The target is an Ig domain-containing protein from an unclassified Streptomyces, possibly a single domain of it.

Target sequence: MFGDGTPPGGALSVANPGAQTCRFNQSCSIQVTASGGTAPLRLAASGLPFGLSIDPTTGRITGKPWQVGTLQVTATATDSTGASASTTFPLTVNWF

Starting nanobody, numbered sequentially along the chain: EVQLVESGGGLVQAGGSLRLSCVASGITIRNNLMAWYRQPPGNERDWVATIYKGETRYADSVKGRFTVSRDNAKNTLYLQMNSLEPEDTATYYCWDNDHDIWGQGTLVTVSS

Backbone model:
């Protein structure tokens, strides 16, 4: 096992979680996974609806969304050397 | 050009009431998903209330005190705010989900 739990070597990448769905004002959880690069990795997201946020160490997006519709979310991983990788996926928030 | 303009904010004592208005132009809001948000000083914008067709939903902090409604003839969204508390102090924004547009905001200050 490597010291910080991330795989050594390889190019930094962010797995695309595919299209995601949540319901308005109900709990929502989406895992964003990064691999490669030089640990530690830090994750950020842009384009999230109001009410959702990402944990930069786990990559877990959680919360209750307060917008309806399809948003384009870009998740970005940054490693300790400053390298970065991104992926973009659609997140649809339904009223019901 | 699509525009939302809020009005009706001001200074009010705790326990008082205000009615906010949001007048839409360039679009008809009749069946749109529309919402009120508020931004307390030094904080992020929080959801307050949403109306979609005939359904309404409210944040827990305002349930029973605030009522969202719309007047289709006036193309206007309203927020009736009763039993105001100092914690309701914020800039209140109107939002049209269908067009993803915001108004400029109207400041509500609730004094104790």
């Amino acid at each position: 096992m490597f010291g910080d739990g991330t795989p050594p070597g390889g190019a930094l990448s962010v797995a695309n979680p595919g299209a995601q769905t949540c319901r308005f004002n109900q709990s929502c959880s989406i895992q964003v996974t990064a691999s490669g690069g030089t640990a530690p990795l830090r994750l950020a997201a842009s384009g999230l609806p109001f009410g959702l946020s990402i944990d930069p160490t786990t990559g877990r997006i959680t919360g209750k969304p307060w917008q309806v519709g399809t948003l384009q979310v870009t998740a970005t991983a940054t490693d300790s050397t400053g390298a970065s990788a991104s992926t973009t996926f659609p997140l649809t928030v339904n009223w019901f | 050009e699509v525009q939302l303009v809020e009005s009706g904010g001001g200074l009010v004592q705790a326990g008082g009431s205000l009615r906010l208005s949001c007048v839409a132009s360039g679009i008809t809001i009749r069946n749109n998903l529309m919402a009120w948000y508020r931004q307390p000083p030094g904080n992020e914008r929080d959801w307050v209330a949403t109306i979609y067709k005939g359904e309404t939903r409210y944040a827990d902090s305002v349930k029973g005190r605030f009522t969202v409604s719309r007047d289709n003839a006036k193309n206007t969204l309203y927020l009736q705010m009763n039993s105001l508390e100092p914690e309701d102090t914020a800039t209140y924004y109107c939002w049209d989900n269908d067009h993803d547009i915001w108004g400029q905001g109207t400041l509500v200050t609730v004094s104790s």

All structures and effects described here are computed, with none measured by experiment.

The first round makes the edit p.Asp98Lys in CDR3, and predicted affinity is far lower than for the starting design. The binder's Asp98 has no stable contact with the target, so the contacts do not explain why the lysine variant cannot be reliably placed. The charge reversal may disturb the loop itself.

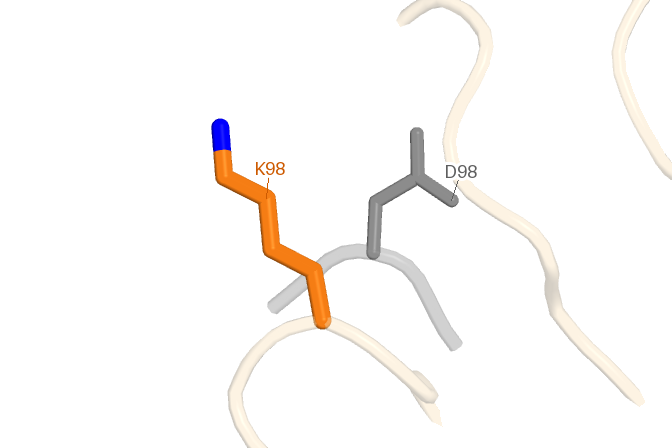
The site of p.Asp98Lys, with the old side chain gray, the new one orange and no target residue (blue in close-ups) near enough to draw. Here and below, any dashes link polar atoms that lie close in one sampled model; the text goes by what most predictions agree on, which may be fewer bonds.

With p.Leu33Met in CDR1, the design underperforms in silico. Leucine rests against the target's Val68 and Trp95, whereas methionine yields no dependable model of the complex. Hydrophobic character alone is apparently not enough here.

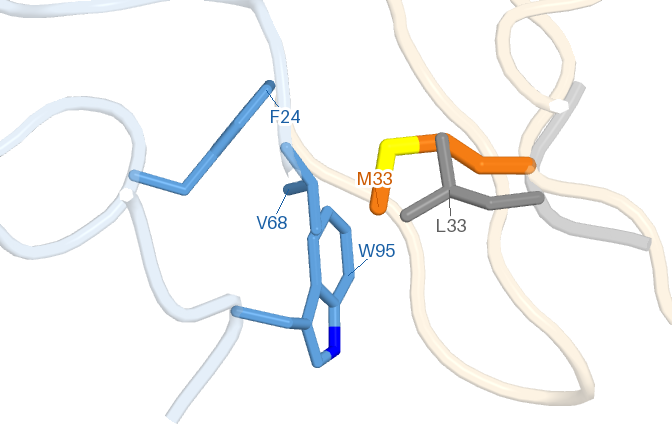
The edit p.Leu33Met beside target Phe24, Val68 and Trp95.

Next comes p.Tyr52Ile in CDR2, which lowers predicted affinity. The tyrosine lies against the target's Trp95, and with isoleucine the binding mode becomes uncertain. In this setting, the design may depend on the broad surface of the aromatic ring.

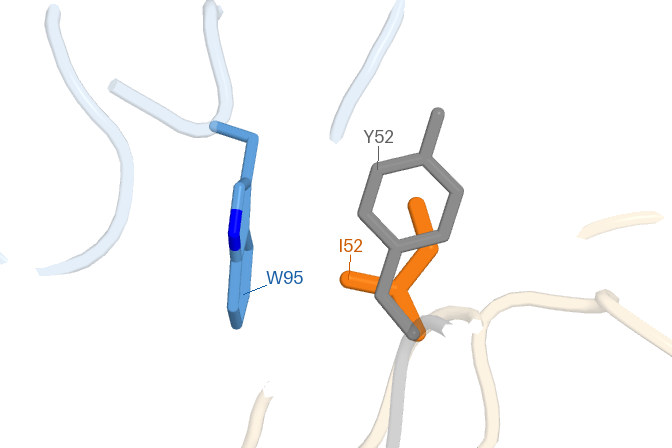
The edit p.Tyr52Ile beside target Trp95.

The CDR2 edit p.Arg57Met underperforms the running best in silico. Arginine leans on the target's Phe24 and Trp95 and hydrogen-bonds to the backbone of that tryptophan. Methionine offers a long nonpolar chain but cannot donate the bond, a plausible reason why its placement is unresolved.

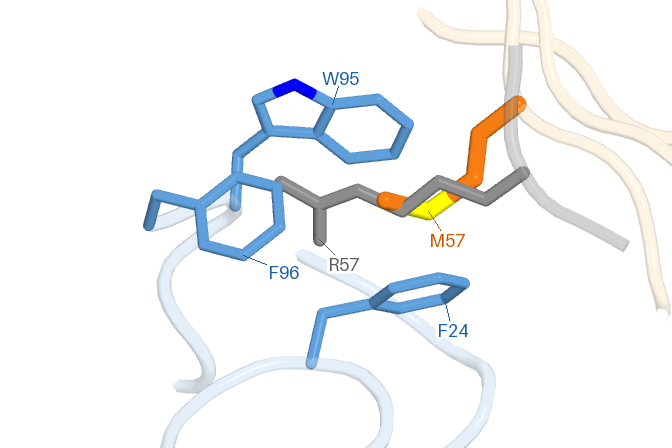
The edit p.Arg57Met with target Phe24, Trp95 and Phe96.

For p.Asn97Arg in CDR3, predicted affinity is lower. The asparagine touches the target's Val68 and hydrogen-bonds to its backbone, while the variant has no trustworthy pose. Arginine can also donate hydrogen bonds, but may be too long to preserve this geometry.

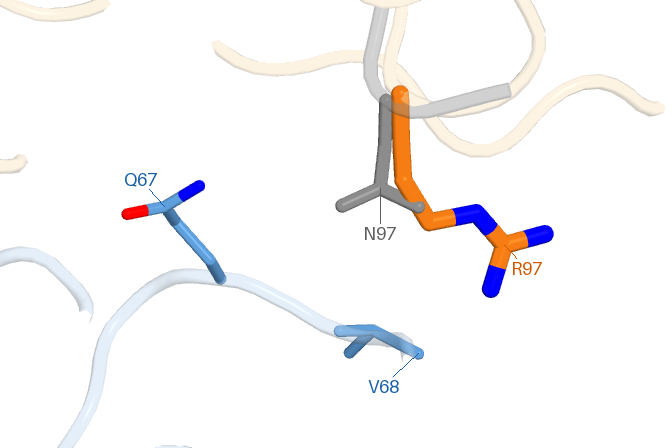
The edit p.Asn97Arg, overlaid on the earlier pose, near target Gln67 and Val68.

The combination p.Tyr52His + p.Glu55Tyr + p.Asn97Val underperforms by a wide margin in silico. It alters two CDR2 residues that touch the target's Trp95, including the glutamate that hydrogen-bonds to it, and removes the amide that bonds to the target's Val68 backbone. No reliable complex emerges, and the loss cannot be assigned to one edit.

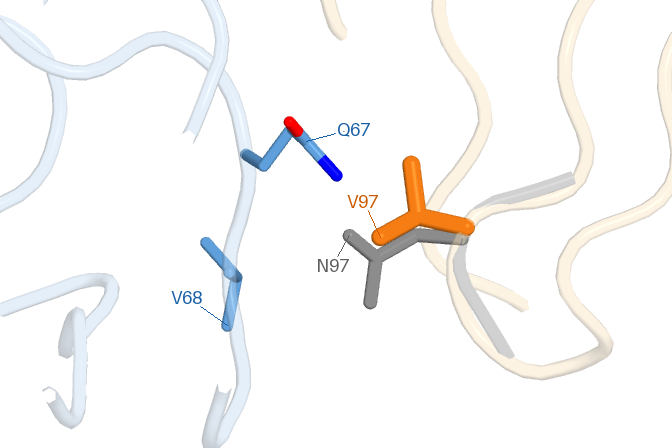
The edit p.Asn97Val, overlaid on the earlier pose, near target Gln67 and Val68.

Predicted affinity is much lower with p.Leu33Ile + p.Glu55Arg + p.Asn97Phe. The binder's Glu55, which hydrogen-bonds to target Trp95, gives way to the opposite charge, and both residues touching target Val68 change shape. Any of these could account for the uncertain pose.

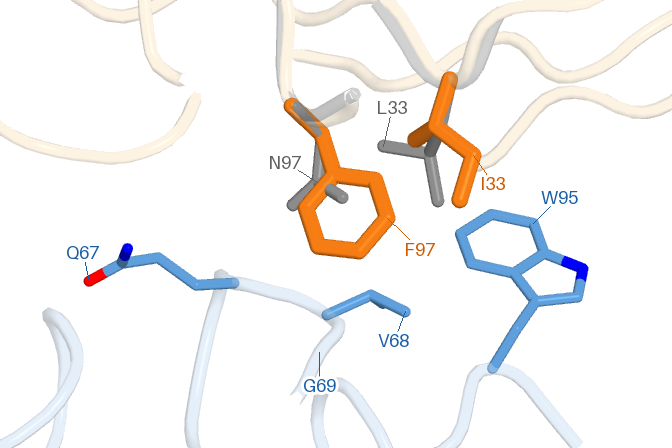
The edits p.Asn97Phe and p.Leu33Ile, overlaid on the earlier pose, with target Gln67, Val68, Gly69 and Trp95.

The following round joins p.Leu33Phe + p.Tyr52His + p.Asn97Ser and heavily underperforms in silico. The original residues together cover the target's Val68 and Trp95, and their replacements give no credible arrangement. Phenylalanine may crowd the site, or serine may be too short for the backbone bond, but the effects are not separated.

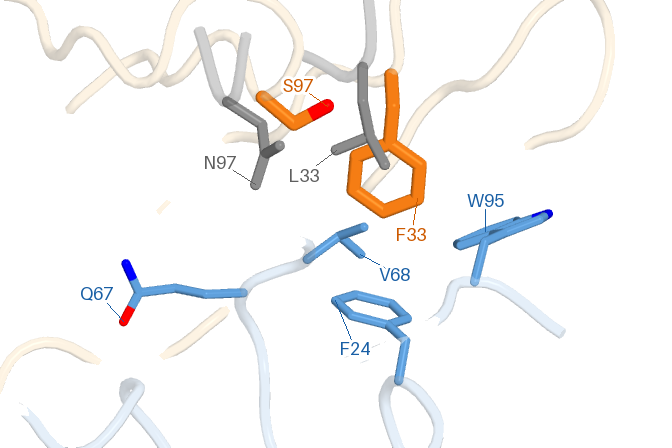
The edits p.Leu33Phe and p.Asn97Ser with target Phe24, Gln67, Val68 and Trp95.

With p.Leu33Glu + p.Tyr52Ile + p.His99Asn, predicted affinity is far higher, and all three edits pass into the new running best. The binder's Glu33 gives up leucine's contact with target Trp95, but lies against target Gln67 and Val68 and hydrogen-bonds to the Val68 backbone. A carboxylate is well suited to an exposed backbone NH.

The binder's Ile52 touches both Val68 and Trp95 of the target, and its unchanged Asn97 gains a hydrogen bond to target Gln67. Position 99 makes no lasting contact before or after. Since p.Tyr52Ile alone lowered predicted affinity, its partners evidently matter. The new bond from Glu33 is an appealing explanation, though this edit is not isolated.

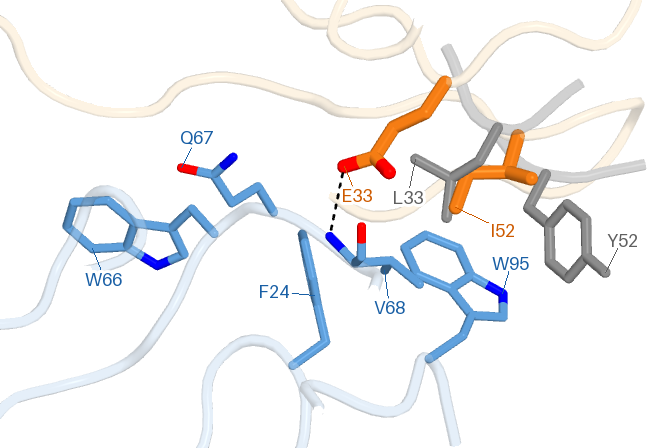
The edits p.Leu33Glu and p.Tyr52Ile with target Phe24, Trp66, Gln67, Val68 and Trp95.

Made on this design, p.Asn97Ile greatly underperforms in silico. The asparagine now hydrogen-bonds to both Gln67 and the Val68 backbone of the target. Isoleucine is similar in size but its side chain can make neither bond, which probably explains the lack of a convincing pose.

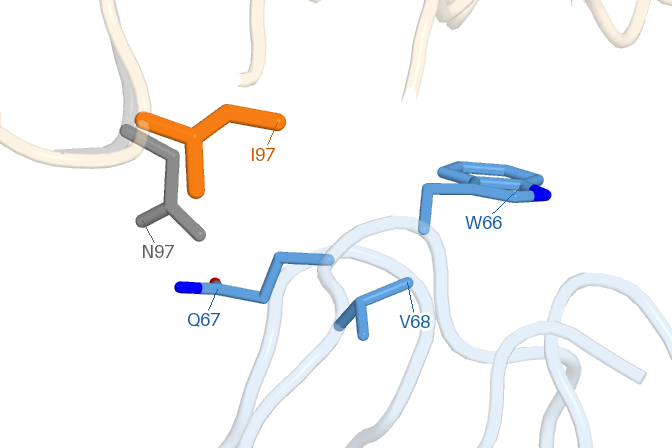
The edit p.Asn97Ile, overlaid on the earlier pose, near target Trp66, Gln67 and Val68.

The set p.Arg30Lys + p.Glu33Phe + p.Ile52Tyr leaves predicted affinity far lower. The binder's Arg30, in CDR1, has no regular contact to lose, whereas phenylalanine at 33 removes the carboxylate beside the target's Val68 backbone. That may be why the complex is poorly defined, although position 52 changes too.

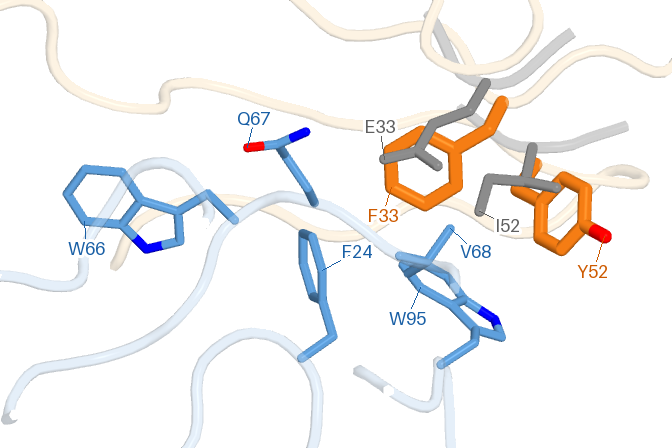
The edits p.Glu33Phe and p.Ile52Tyr with target Phe24, Trp66, Gln67, Val68 and Trp95.

On its own, p.Ile52Tyr leaves predicted affinity essentially unchanged, and the running best keeps isoleucine. Tyrosine reaches the same two target residues, Val68 and Trp95. This points to the other two edits as the source of the previous round's loss. It also suggests that the earlier gain came from p.Leu33Glu, p.His99Asn or both.

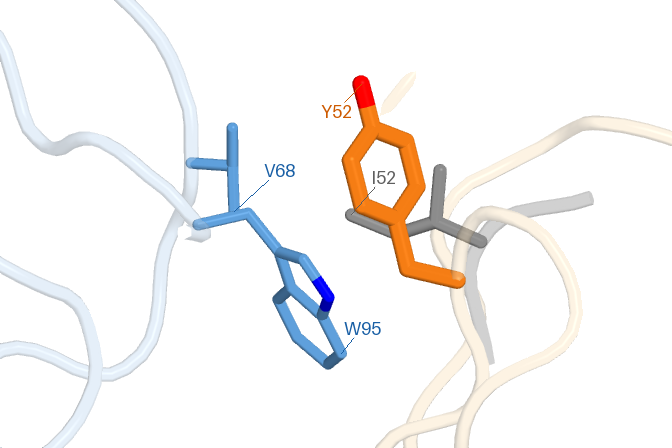
The edit p.Ile52Tyr with target Val68 and Trp95.

The edit p.Ile52Val underperforms in silico. Valine, one carbon smaller, still touches the target's Trp95 but no longer reaches its Val68. In this background, position 52 seems to need enough length to span both, as isoleucine and tyrosine do.

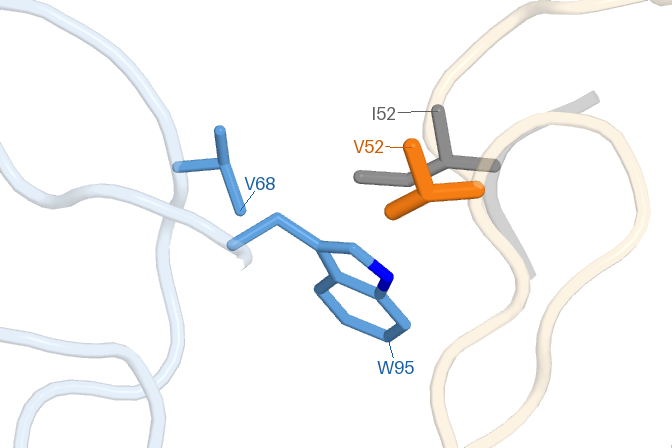
The edit p.Ile52Val with target Val68 and Trp95.

Under p.Glu33Ile + p.Ile52Trp + p.Trp95Arg, predicted affinity drops steeply. The binder's own Trp95, in CDR3, sits against target Phe50 and Gln67 before the change. The variant swaps that ring for a charged chain, removes the hydrogen-bonding glutamate and adds bulk at 52. Its pose is indeterminate, and no single cause can be picked out.

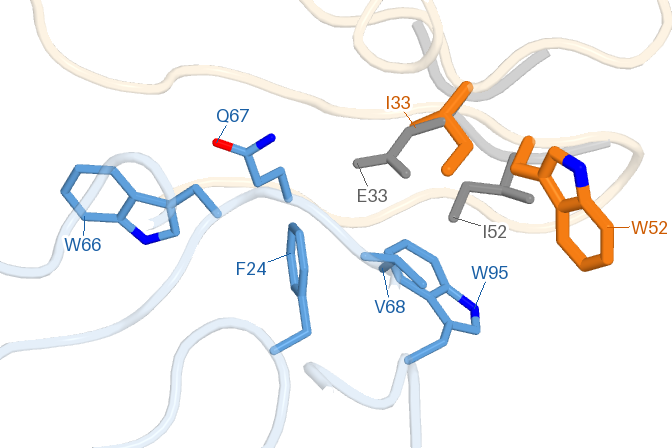
The edits p.Glu33Ile and p.Ile52Trp, overlaid on the earlier pose, with target Phe24, Trp66, Gln67, Val68 and Trp95.

A round of p.Glu55Gln + p.Arg57Tyr + p.Trp95Phe underperforms severely in silico. The first two edits replace the residues that hydrogen-bond to the target's Trp95, and the third shrinks the binder's ring next to target Phe50. The model settles on no clear complex, so the contribution of each is unknown.

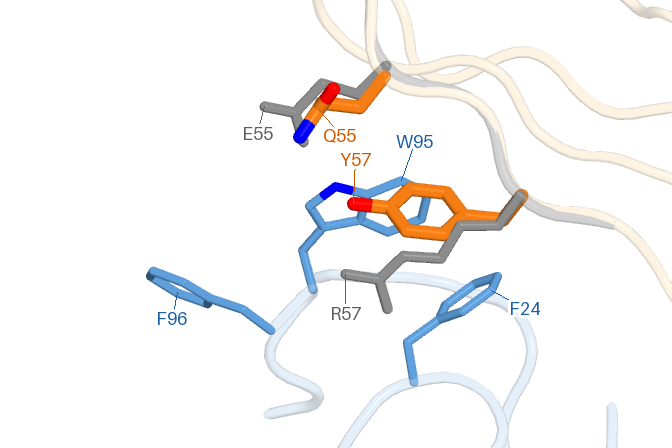
The edits p.Arg57Tyr and p.Glu55Gln, overlaid on the earlier pose, with target Phe24, Trp95 and Phe96.

With p.Asp100Lys in CDR3, the design outperforms the running best in silico and takes its place. Aspartate makes no persistent contact, and lysine only grazes the target's Gln67, while the binder's Trp95 loses its contact with that glutamine. These changes hardly explain the gain, which may reflect altered charge or loop shape.

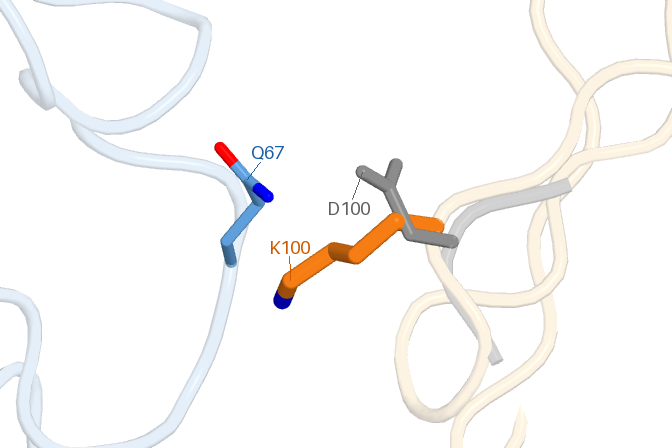
The edit p.Asp100Lys near target Gln67.

Predicted affinity falls sharply with p.Thr50Leu in CDR2. Threonine nestles against the target's Phe24 and Trp95, and the leucine variant cannot be positioned with confidence. The space beside these rings is probably too tight for the larger side chain.

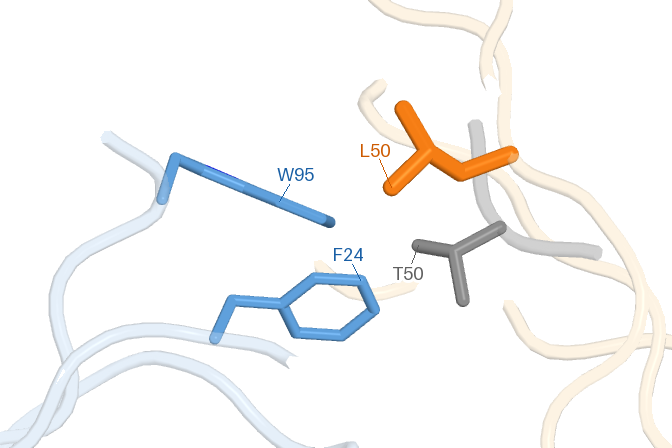
The edit p.Thr50Leu with target Phe24 and Trp95.

The binder edit p.Trp95Val gives a much lower predicted affinity. Tryptophan lies against the target's Phe50, whereas valine keeps no consistent contact, and the hydrogen bond from binder Asn97 to target Gln67 also disappears. The large ring likely both supplies packing surface and supports the neighboring part of CDR3.

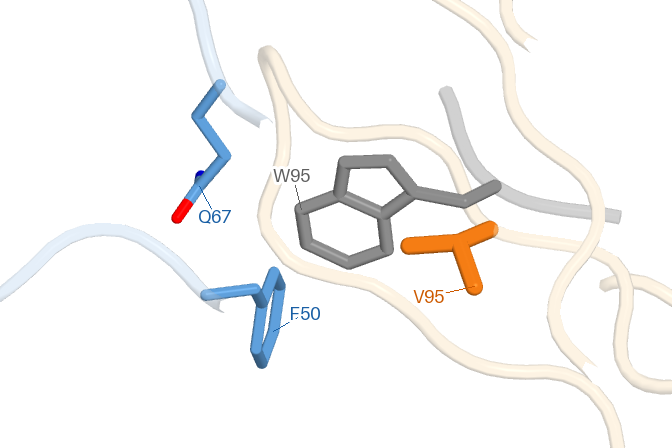
The binder edit p.Trp95Val near target Phe50 and Gln67.

The best design overall carries p.Leu33Glu + p.Tyr52Ile + p.His99Asn + p.Asp100Lys. Its predicted affinity is far higher than that of the start, and its interface is modelled with confidence.

Final sequence: EVQLVESGGGLVQAGGSLRLSCVASGITIRNNEMAWYRQPPGNERDWVATIIKGETRYADSVKGRFTVSRDNAKNTLYLQMNSLEPEDTATYYCWDNDNKIWGQGTLVTVSS

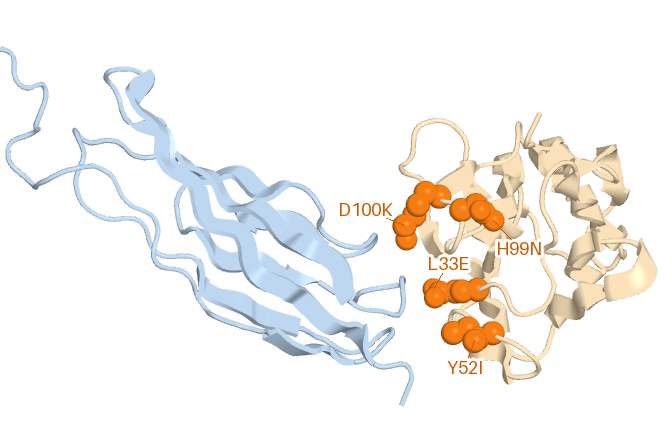
The whole final complex, with the target pale blue, the binder pale orange and side chains that differ from the start as orange spheres.

The predictions favor a binder that covers this target's aromatic loop residues and supplies polar partners for its Gln67 and Val68 backbone. For those polar sites, the favored design uses Glu33, bonded to the Val68 backbone, and Asn97, bonded to Gln67. Around the target's Phe24 and Trp95, it keeps a compact Thr50 and the hydrogen-bonding pair Glu55 and Arg57, though Glu55 is never varied alone. Binder position 52 is best filled by a side chain that spans target Val68 and Trp95, such as isoleucine or tyrosine.

The target's Phe50 is met by the binder's large Trp95 ring and by framework Tyr37 and Trp102, while framework Trp47 covers target Phe24, Asn25 and Trp66. These three framework residues go untested. Lysine is favored at binder position 100 but disfavored at 98, so added positive charge is no general remedy. The predictions argue against enlarging binder Thr50, shrinking Ile52 or the binder's Trp95, trading Arg57 for a nonpolar chain, and replacing Asn97 with a long or hydrophobic residue.